User: The target is glycine cleavage system H protein from Bacillaceae.

Target sequence: MYHSKEHLWVKVDNSIATLGITDYAQSTLGEIVFLELPEVGTSTVKDASFGSIESVKITSELFSPINGQIVEVNTELEGSPELVNESPYDKGWLLKVKASNTEEIKELLNAEEYDNYVSKS

Starting nanobody binder, numbered sequentially: EVQLLESGGGEVQPGGSLRLSCAASGFTFSSSSMSWYRQAPGKQREWVSTIGLYGRTRYAESVKGRFTISRDNAKNTLYLQMSSLRAEDTAVYYCAKILGRIGDDPGGNKYYWGQGTLVTVKP

Here is the predicted structure of the unmutated complex.
Amino acid sequence: MYHSKEHLWVKVDNSIATLGITDYAQSTLGEIVFLELPEVGTSTVKDASFGSIESVKITSELFSPINGQIVEVNTELEGSPELVNESPYDKGWLLKVKASNTEEIKELLNAEEYDNYVSKS
Amino acid sequence: EVQLLESGGGEVQPGGSLRLSCAASGFTFSSSSMSWYRQAPGKQREWVSTIGLYGRTRYAESVKGRFTISRDNAKNTLYLQMSSLRAEDTAVYYCAKILGRIGDDPGGNKYYWGQGTLVTVKP
Repeated sequence: MYHSKEHLWVKVDNSIATLGITDYAQSTLGEIVFLELPEVGTSTVKDASFGSIESVKITSELFSPINGQIVEVNTELEGSPELVNESPYDKGWLLKVKASNTEEIKELLNAEEYDNYVSKS
Repeated sequence: EVQLLESGGGEVQPGGSLRLSCAASGFTFSSSSMSWYRQAPGKQREWVSTIGLYGRTRYAESVKGRFTISRDNAKNTLYLQMSSLRAEDTAVYYCAKILGRIGDDPGGNKYYWGQGTLVTVKP
């Protein structure tokens, strides 16, 4: 599992990358009440905003860790945004993206590097 | 440099209408969620409405059905159409680009606000 400095996790299976926010991110944001996510077929651009996430405290932008094309969006979050808090790595996933170049994912943080990154922030 | 310039405020009678505009520059407008906030005298700044980069809109309960947020990405402009105005809508209205990044220190978070435009609804 890989991680961005913008607090998204990336899990890759056969060039399909599943994206979500980390447990650190959901705890920092608090109770999630709304997400705006793109439609299937939209392209993602590395380090560009692809949507937004709103909690009771704050609205934050979501930044893509990778370039690719969205093949699936988690539509359960429309009615149950709290799944992001309750199950950030499982039911709380956001997008599935067909990665344009899976080699760029190796430039992201592994679990140890991410833990070090957030502990020093 | 991010700049947000509000216009369109003024004095109106109860039940009247105004359209606020916000000219944005210094960032990729089409890739950003944009919001309106307002601050009445002696009160905290409160959220009014948000429009996402894909056009989804949300409204504070107090303005639902009366206010409409919109955006024109070709003109880098955010709008707030206000109708059926009431005395309680009197406030300085702010265009906002919230640069909340997940994990940012709250003291280090960058909120880009305009200078505001005053809306006065006469009693």

Expert: All structures and binding outcomes here are computational predictions, not measurements.

User: What does Arg58Tyr/Asn109Asp do to the binder?

Expert: Arg58 in CDR2 rests against target Phe34 and forms a salt bridge with Glu54; Asn109 in CDR3 grazes target Ile58. The variant ranks worse and is dropped. No reliable pose emerges, but losing positive charge near an acidic surface may hurt.

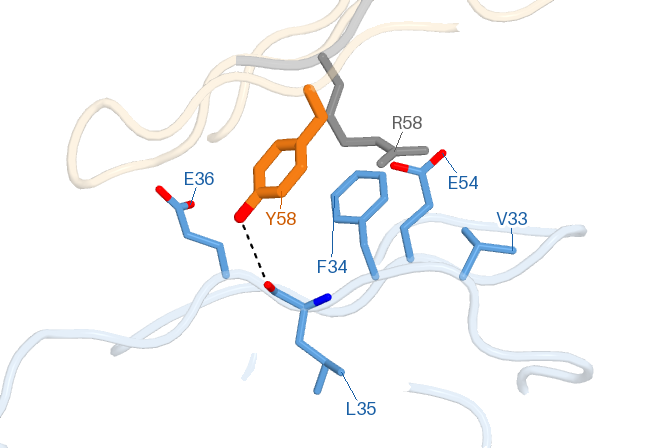
Arg58Tyr near target Phe34 and Glu54, with the old side chain gray, the new orange and target residues blue. These views use one predicted model apiece and draw its polar contacts as dashes; a bond that most other predictions lack is treated as absent in the text.

User: And Gly55Thr/Arg58Pro?

Expert: Gly55's backbone hydrogen-bonds to target Glu36, while Arg58 pairs with target Glu54. This also ranks worse than the start. Its placement is uncertain, though proline cannot form a salt bridge and may distort the backbone.

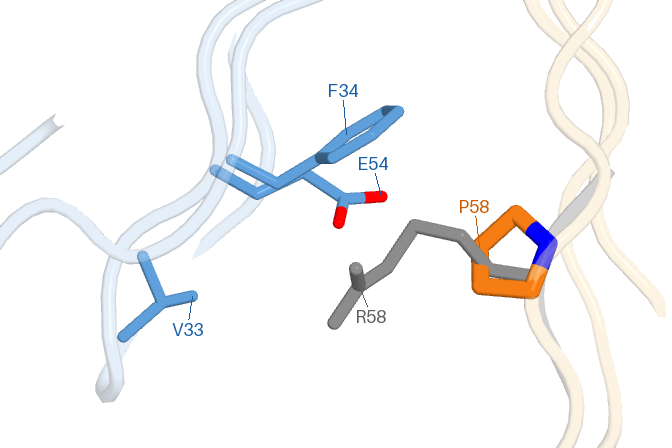
Arg58Pro overlaid on the earlier pose, near target Phe34 and Glu54.

User: What about Tyr54Phe/Ile102Leu?

Expert: Tyr54 lies against target Glu36, Leu37, Pro38 and Phe50; Ile102 meets target His7, Ala25 and Leu29. The ranking hardly moves, so the start remains the working design. Phe54 keeps the packing but loses a hydrogen bond to target Phe50's backbone, suggesting the ring matters more than the hydroxyl. Leu102 adds target Ile21 and Leu62 but loses its backbone hydrogen bond to His7.

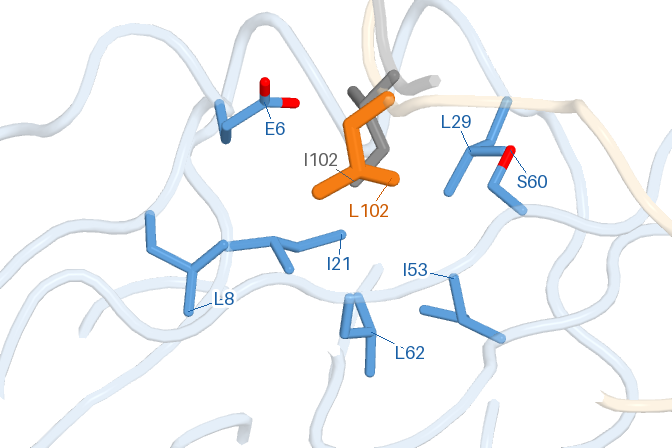
Ile102Leu among target Ile21, Leu29 and Leu62.

User: How does Ser33Tyr/Arg58Phe fare?

Expert: Ser33 in CDR1 skims target Glu36 and Ser52; Arg58 pairs with target Glu54. The pair ranks worse and is discarded. Without a dependable pose, crowding and the lost charge are only possible explanations.

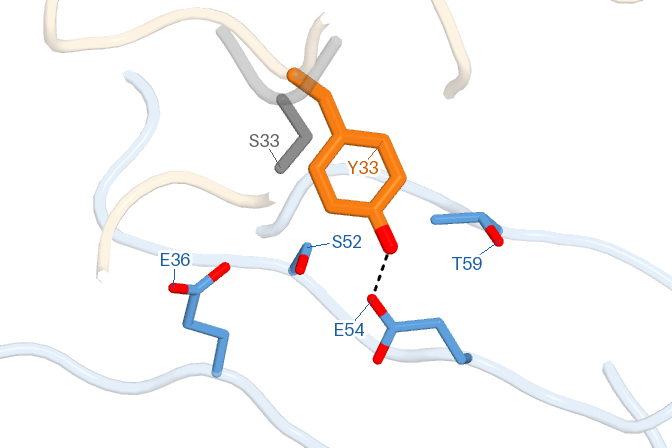
Ser33Tyr near target Glu36 and Ser52.

User: And Ser33Val/Ile102Leu?

Expert: Ser33 makes little contact, and Ile102 sits against target His7, Ala25 and Leu29. This step ranks far better and becomes the working design. Val33's backbone hydrogen-bonds to target Glu61, Leu102 again reaches target Ile21 and Leu62, and binder Arg56 gains a salt bridge with target Glu54. Since leucine brings no gain alongside Phe54, valine may be helping to seat the loops, though it is not tested alone.

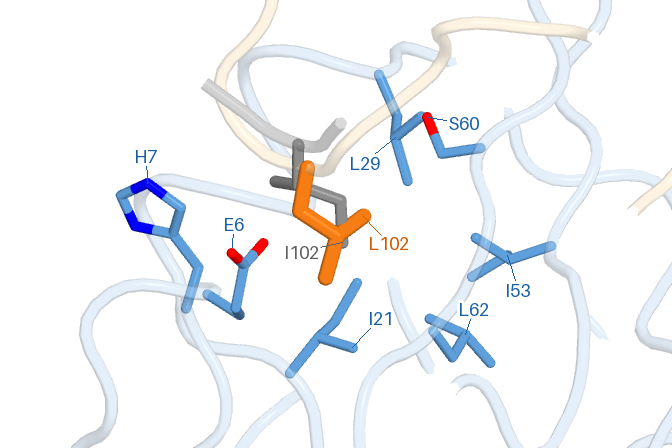
Ile102Leu beside target His7, Ile21, Leu29 and Leu62.

User: What happens with Lys97Glu/Gly100Lys?

Expert: Lys97 now only brushes target Glu61, whose backbone hydrogen-bonds to that of binder Gly100. The result ranks far worse and is set aside. It cannot be placed reliably; repulsion between Glu97 and target Glu61 is one possibility.

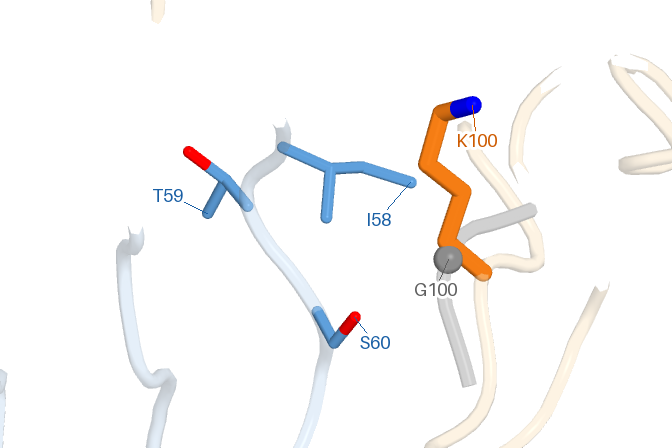
Gly100Lys near target Ile58, Thr59 and Ser60.

User: And Tyr54Asp/Arg56Phe?

Expert: Tyr54 covers the target patch around Pro38 and Phe50; Arg56 engages target Phe34, Glu36 and Glu54. Ranking far worse, this variant is dropped. No convincing pose appears, plausibly because a ring and a salt bridge disappear while an acid arrives beside target Glu36.

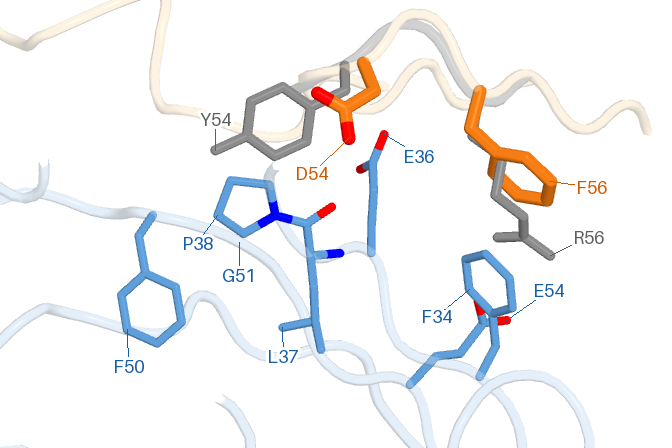
Tyr54Asp/Arg56Phe overlaid on the earlier pose, near target Phe34, Glu36 and Phe50.

User: What about Gly100Asp/Leu102Ile?

Expert: Gly100 bonds to target Glu61's backbone, and Leu102 occupies the hydrophobic pocket around target Leu29. The ranking is about level, and the working design stays. Asp100 loses that bond and only skims target Thr59 and Ser60; Ile102 regains its backbone bond to target His7. The pocket seems to accept either isomer.

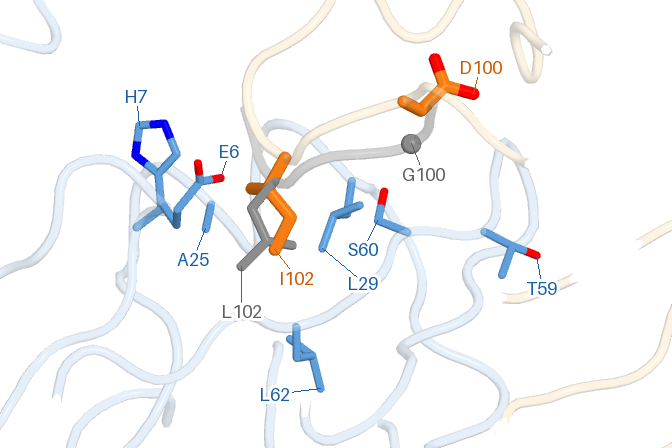
Gly100Asp/Leu102Ile with target His7, Leu29, Thr59 and Ser60.

User: And Tyr54Asn/Asn109Trp?

Expert: Tyr54 covers target Pro38 and Phe50; Asn109 now leans on target Ile58 and Thr59, hydrogen-bonding to the latter's backbone. These replacements rank far worse and are not kept. The pose is unresolved, so either the missing ring or tryptophan's bulk could be responsible.

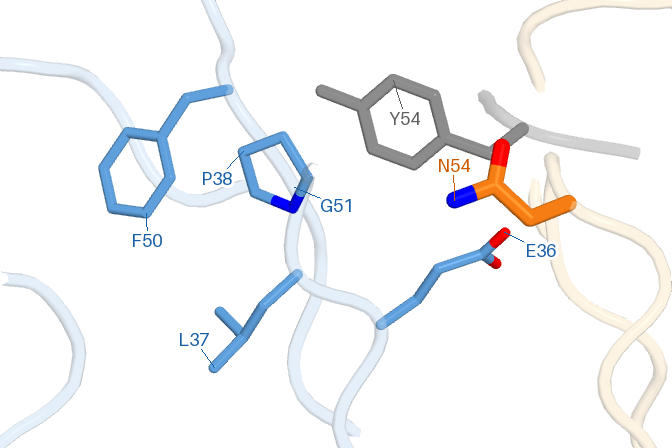
Tyr54Asn near target Glu36, Pro38 and Phe50.

User: How about Ser31Thr/Gly100Asn?

Expert: Ser31 and Gly100 hydrogen-bond through their backbones to target Ser49 and Glu61, respectively. The variant ranks better and is carried forward. Both bonds persist, while Thr31 adds packing against target Ser49 and Asn100 against target Ser60. Slightly larger side chains probably improve the fit.

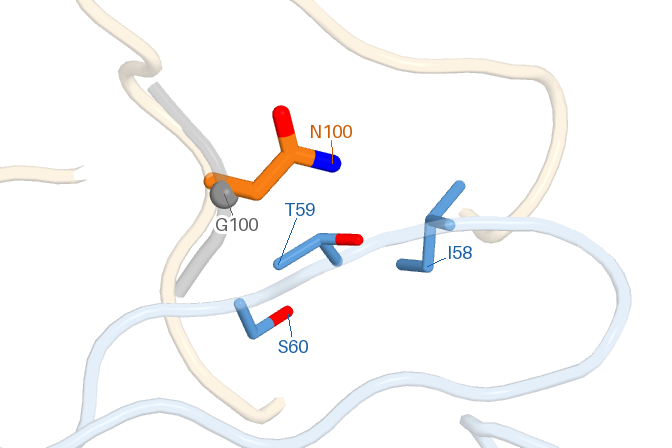
Gly100Asn beside target Ile58, Thr59 and Ser60.

User: What does Thr31Val/Gly108Ser do?

Expert: Thr31 holds target Ser49, and Gly108 scarcely reaches target Ile58. This ranks worse, so neither replacement stays. Val31 loses the backbone bond, Ser108 finds no lasting contact, and binder Asn109 releases target Ile58 and Thr59. Either replacement might shift its loop.

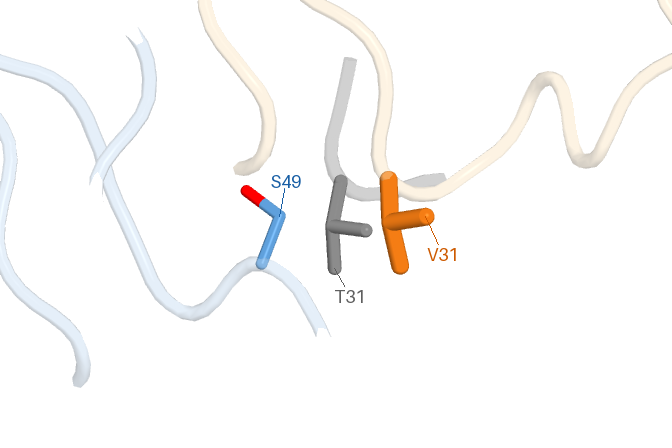
Thr31Val beside target Ser49.

User: And Gly52Leu/Leu102Asn?

Expert: Gly52 grazes target Glu36, while Leu102 fills the hydrophobic pocket. The step ranks far worse and is discarded. Leu52 meets target Phe34 and Glu36, but binder Arg56 loses its backbone bond to that glutamate. Asn102 shifts toward target Glu6, Leu8 and Glu61, leaving Ile21, Ala25 and Leu29. A polar amide probably suits this greasy site poorly.

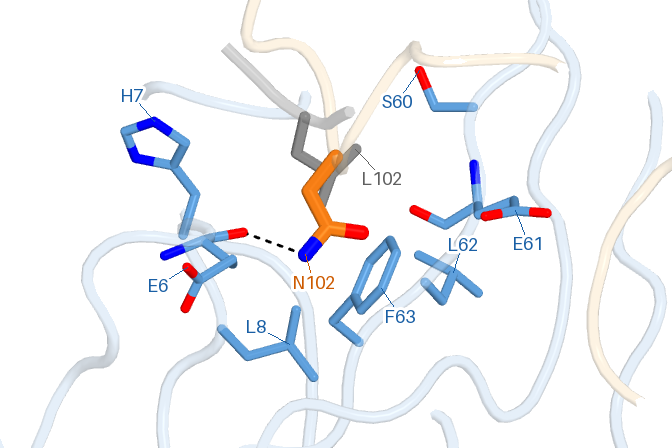
Leu102Asn among target Glu6, Leu8, Glu61 and Leu62.

User: What about Thr31Arg/Ile98Met?

Expert: Thr31 contacts target Ser49; Ile98 lies against target Thr59 and Glu61. Together the replacements rank better, giving a new working design. Arg31 keeps its backbone bond, reaches target Ala48 and hydrogen-bonds to Ser49's backbone. Met98 retains isoleucine's partners, and binder Arg58 gains a hydrogen bond to target Thr59. Arginine's reach may help, although methionine's share cannot be separated.

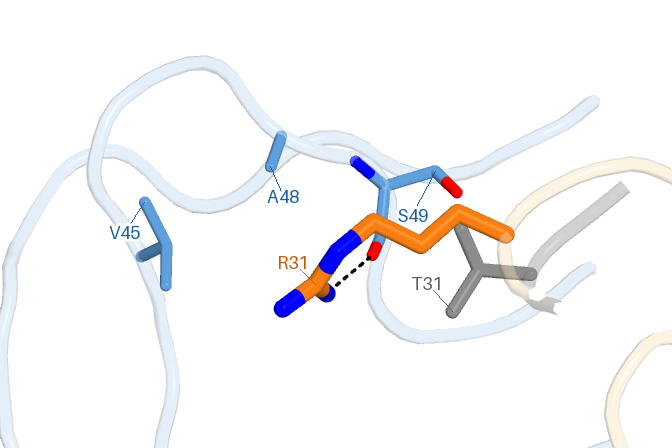
Thr31Arg near target Val45, Ala48 and Ser49.

User: And Arg56Gly/Gly108Val?

Expert: Arg56 engages target Phe34, Glu36 and Glu54, whereas Gly108 just brushes target Ile58. This variant ranks worse and is dropped. Gly56 only grazes target Glu36, Val108 remains peripheral, and binder Asn109 loses its bond to target Thr59. Losing arginine's packing and salt bridge is a likely cost.

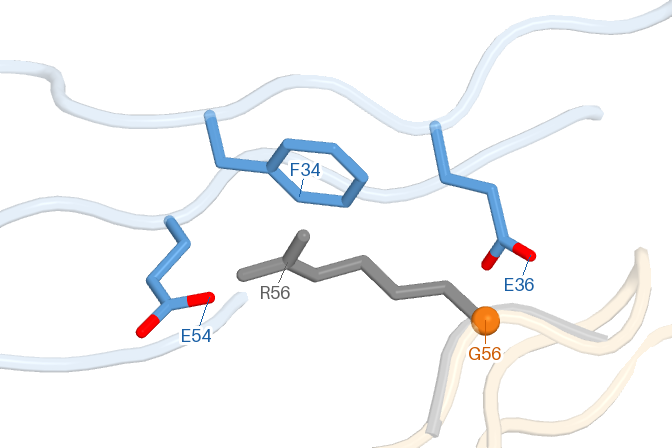
Arg56Gly near target Phe34, Glu36 and Glu54.

User: How does Leu53Phe/Leu102Arg fare?

Expert: Leu53 touches target Phe50 and Gly51, with its backbone bonded to Glu36; Leu102 sits in the pocket. The pair ranks far worse, leaving the working design unchanged. No trustworthy pose results, but burying a charge among hydrophobic residues would be costly.

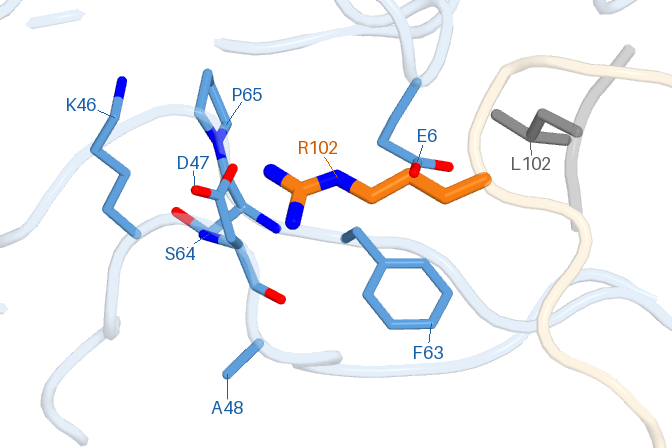
Leu102Arg overlaid on the earlier pose, near target Glu6, Asp47 and Phe63.

User: And Leu53His/Gly55Thr?

Expert: Both old residues bond through their backbones to target Glu36, and Leu53 also meets target Phe50 and Gly51. This ranks far worse and is not kept. Those bonds survive, but His53 trades target Phe50 for a hydrogen bond to Ser49, and binder Arg31 loses its backbone bond to that serine. These shifts do not readily explain so large a drop.

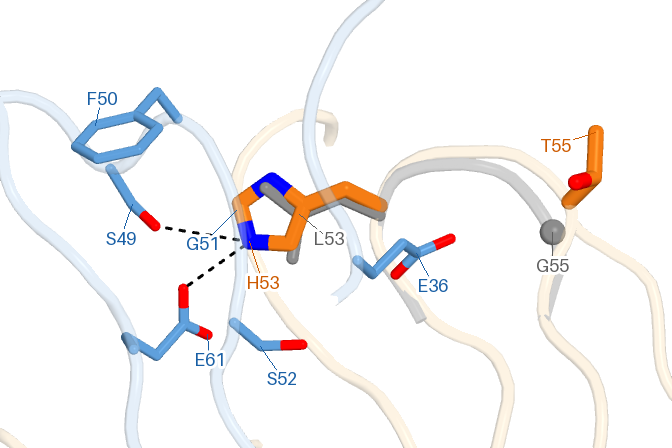
Leu53His/Gly55Thr near target Glu36, Ser49 and Gly51.

User: Which design ranks best overall?

Expert: The one carrying Ser31Arg/Ser33Val/Ile98Met/Gly100Asn/Ile102Leu, which ranks far better than the start and has a confidently predicted interface.

Final sequence: EVQLLESGGGEVQPGGSLRLSCAASGFTFSRSVMSWYRQAPGKQREWVSTIGLYGRTRYAESVKGRFTISRDNAKNTLYLQMSSLRAEDTAVYYCAKMLNRLGDDPGGNKYYWGQGTLVTVKP

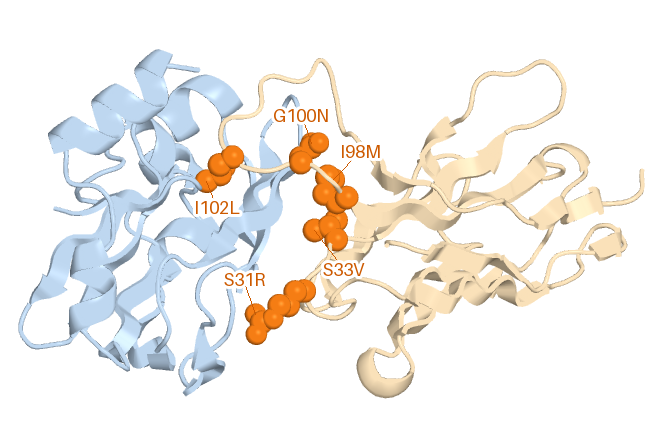
The final complex, with the target pale blue, the binder pale orange and side chains differing from the start as orange spheres.

User: What does this target want from a binder?

Expert: The predictions favor leucine or isoleucine at binder position 102, against target Ala25 and Leu29, and an aromatic ring at 54, over target Pro38 and Phe50. They favor arginines at binder 56 and 58 facing target Glu54, with the CDR2 backbone hydrogen-bonding to target Glu36. The best design also sets Arg31 against target Ser49, and Val33, Met98, Asn100 and Asn109 along target Thr59 to Glu61, while Arg101 pairs with target Glu6.

Because replacements come in pairs, individual blame is inferred. Still, the predictions argue against polar or charged residues at binder 102, small polar ones at 54, an acid at 97, removing either CDR2 arginine, and adding bulk at 52, 53 or 55.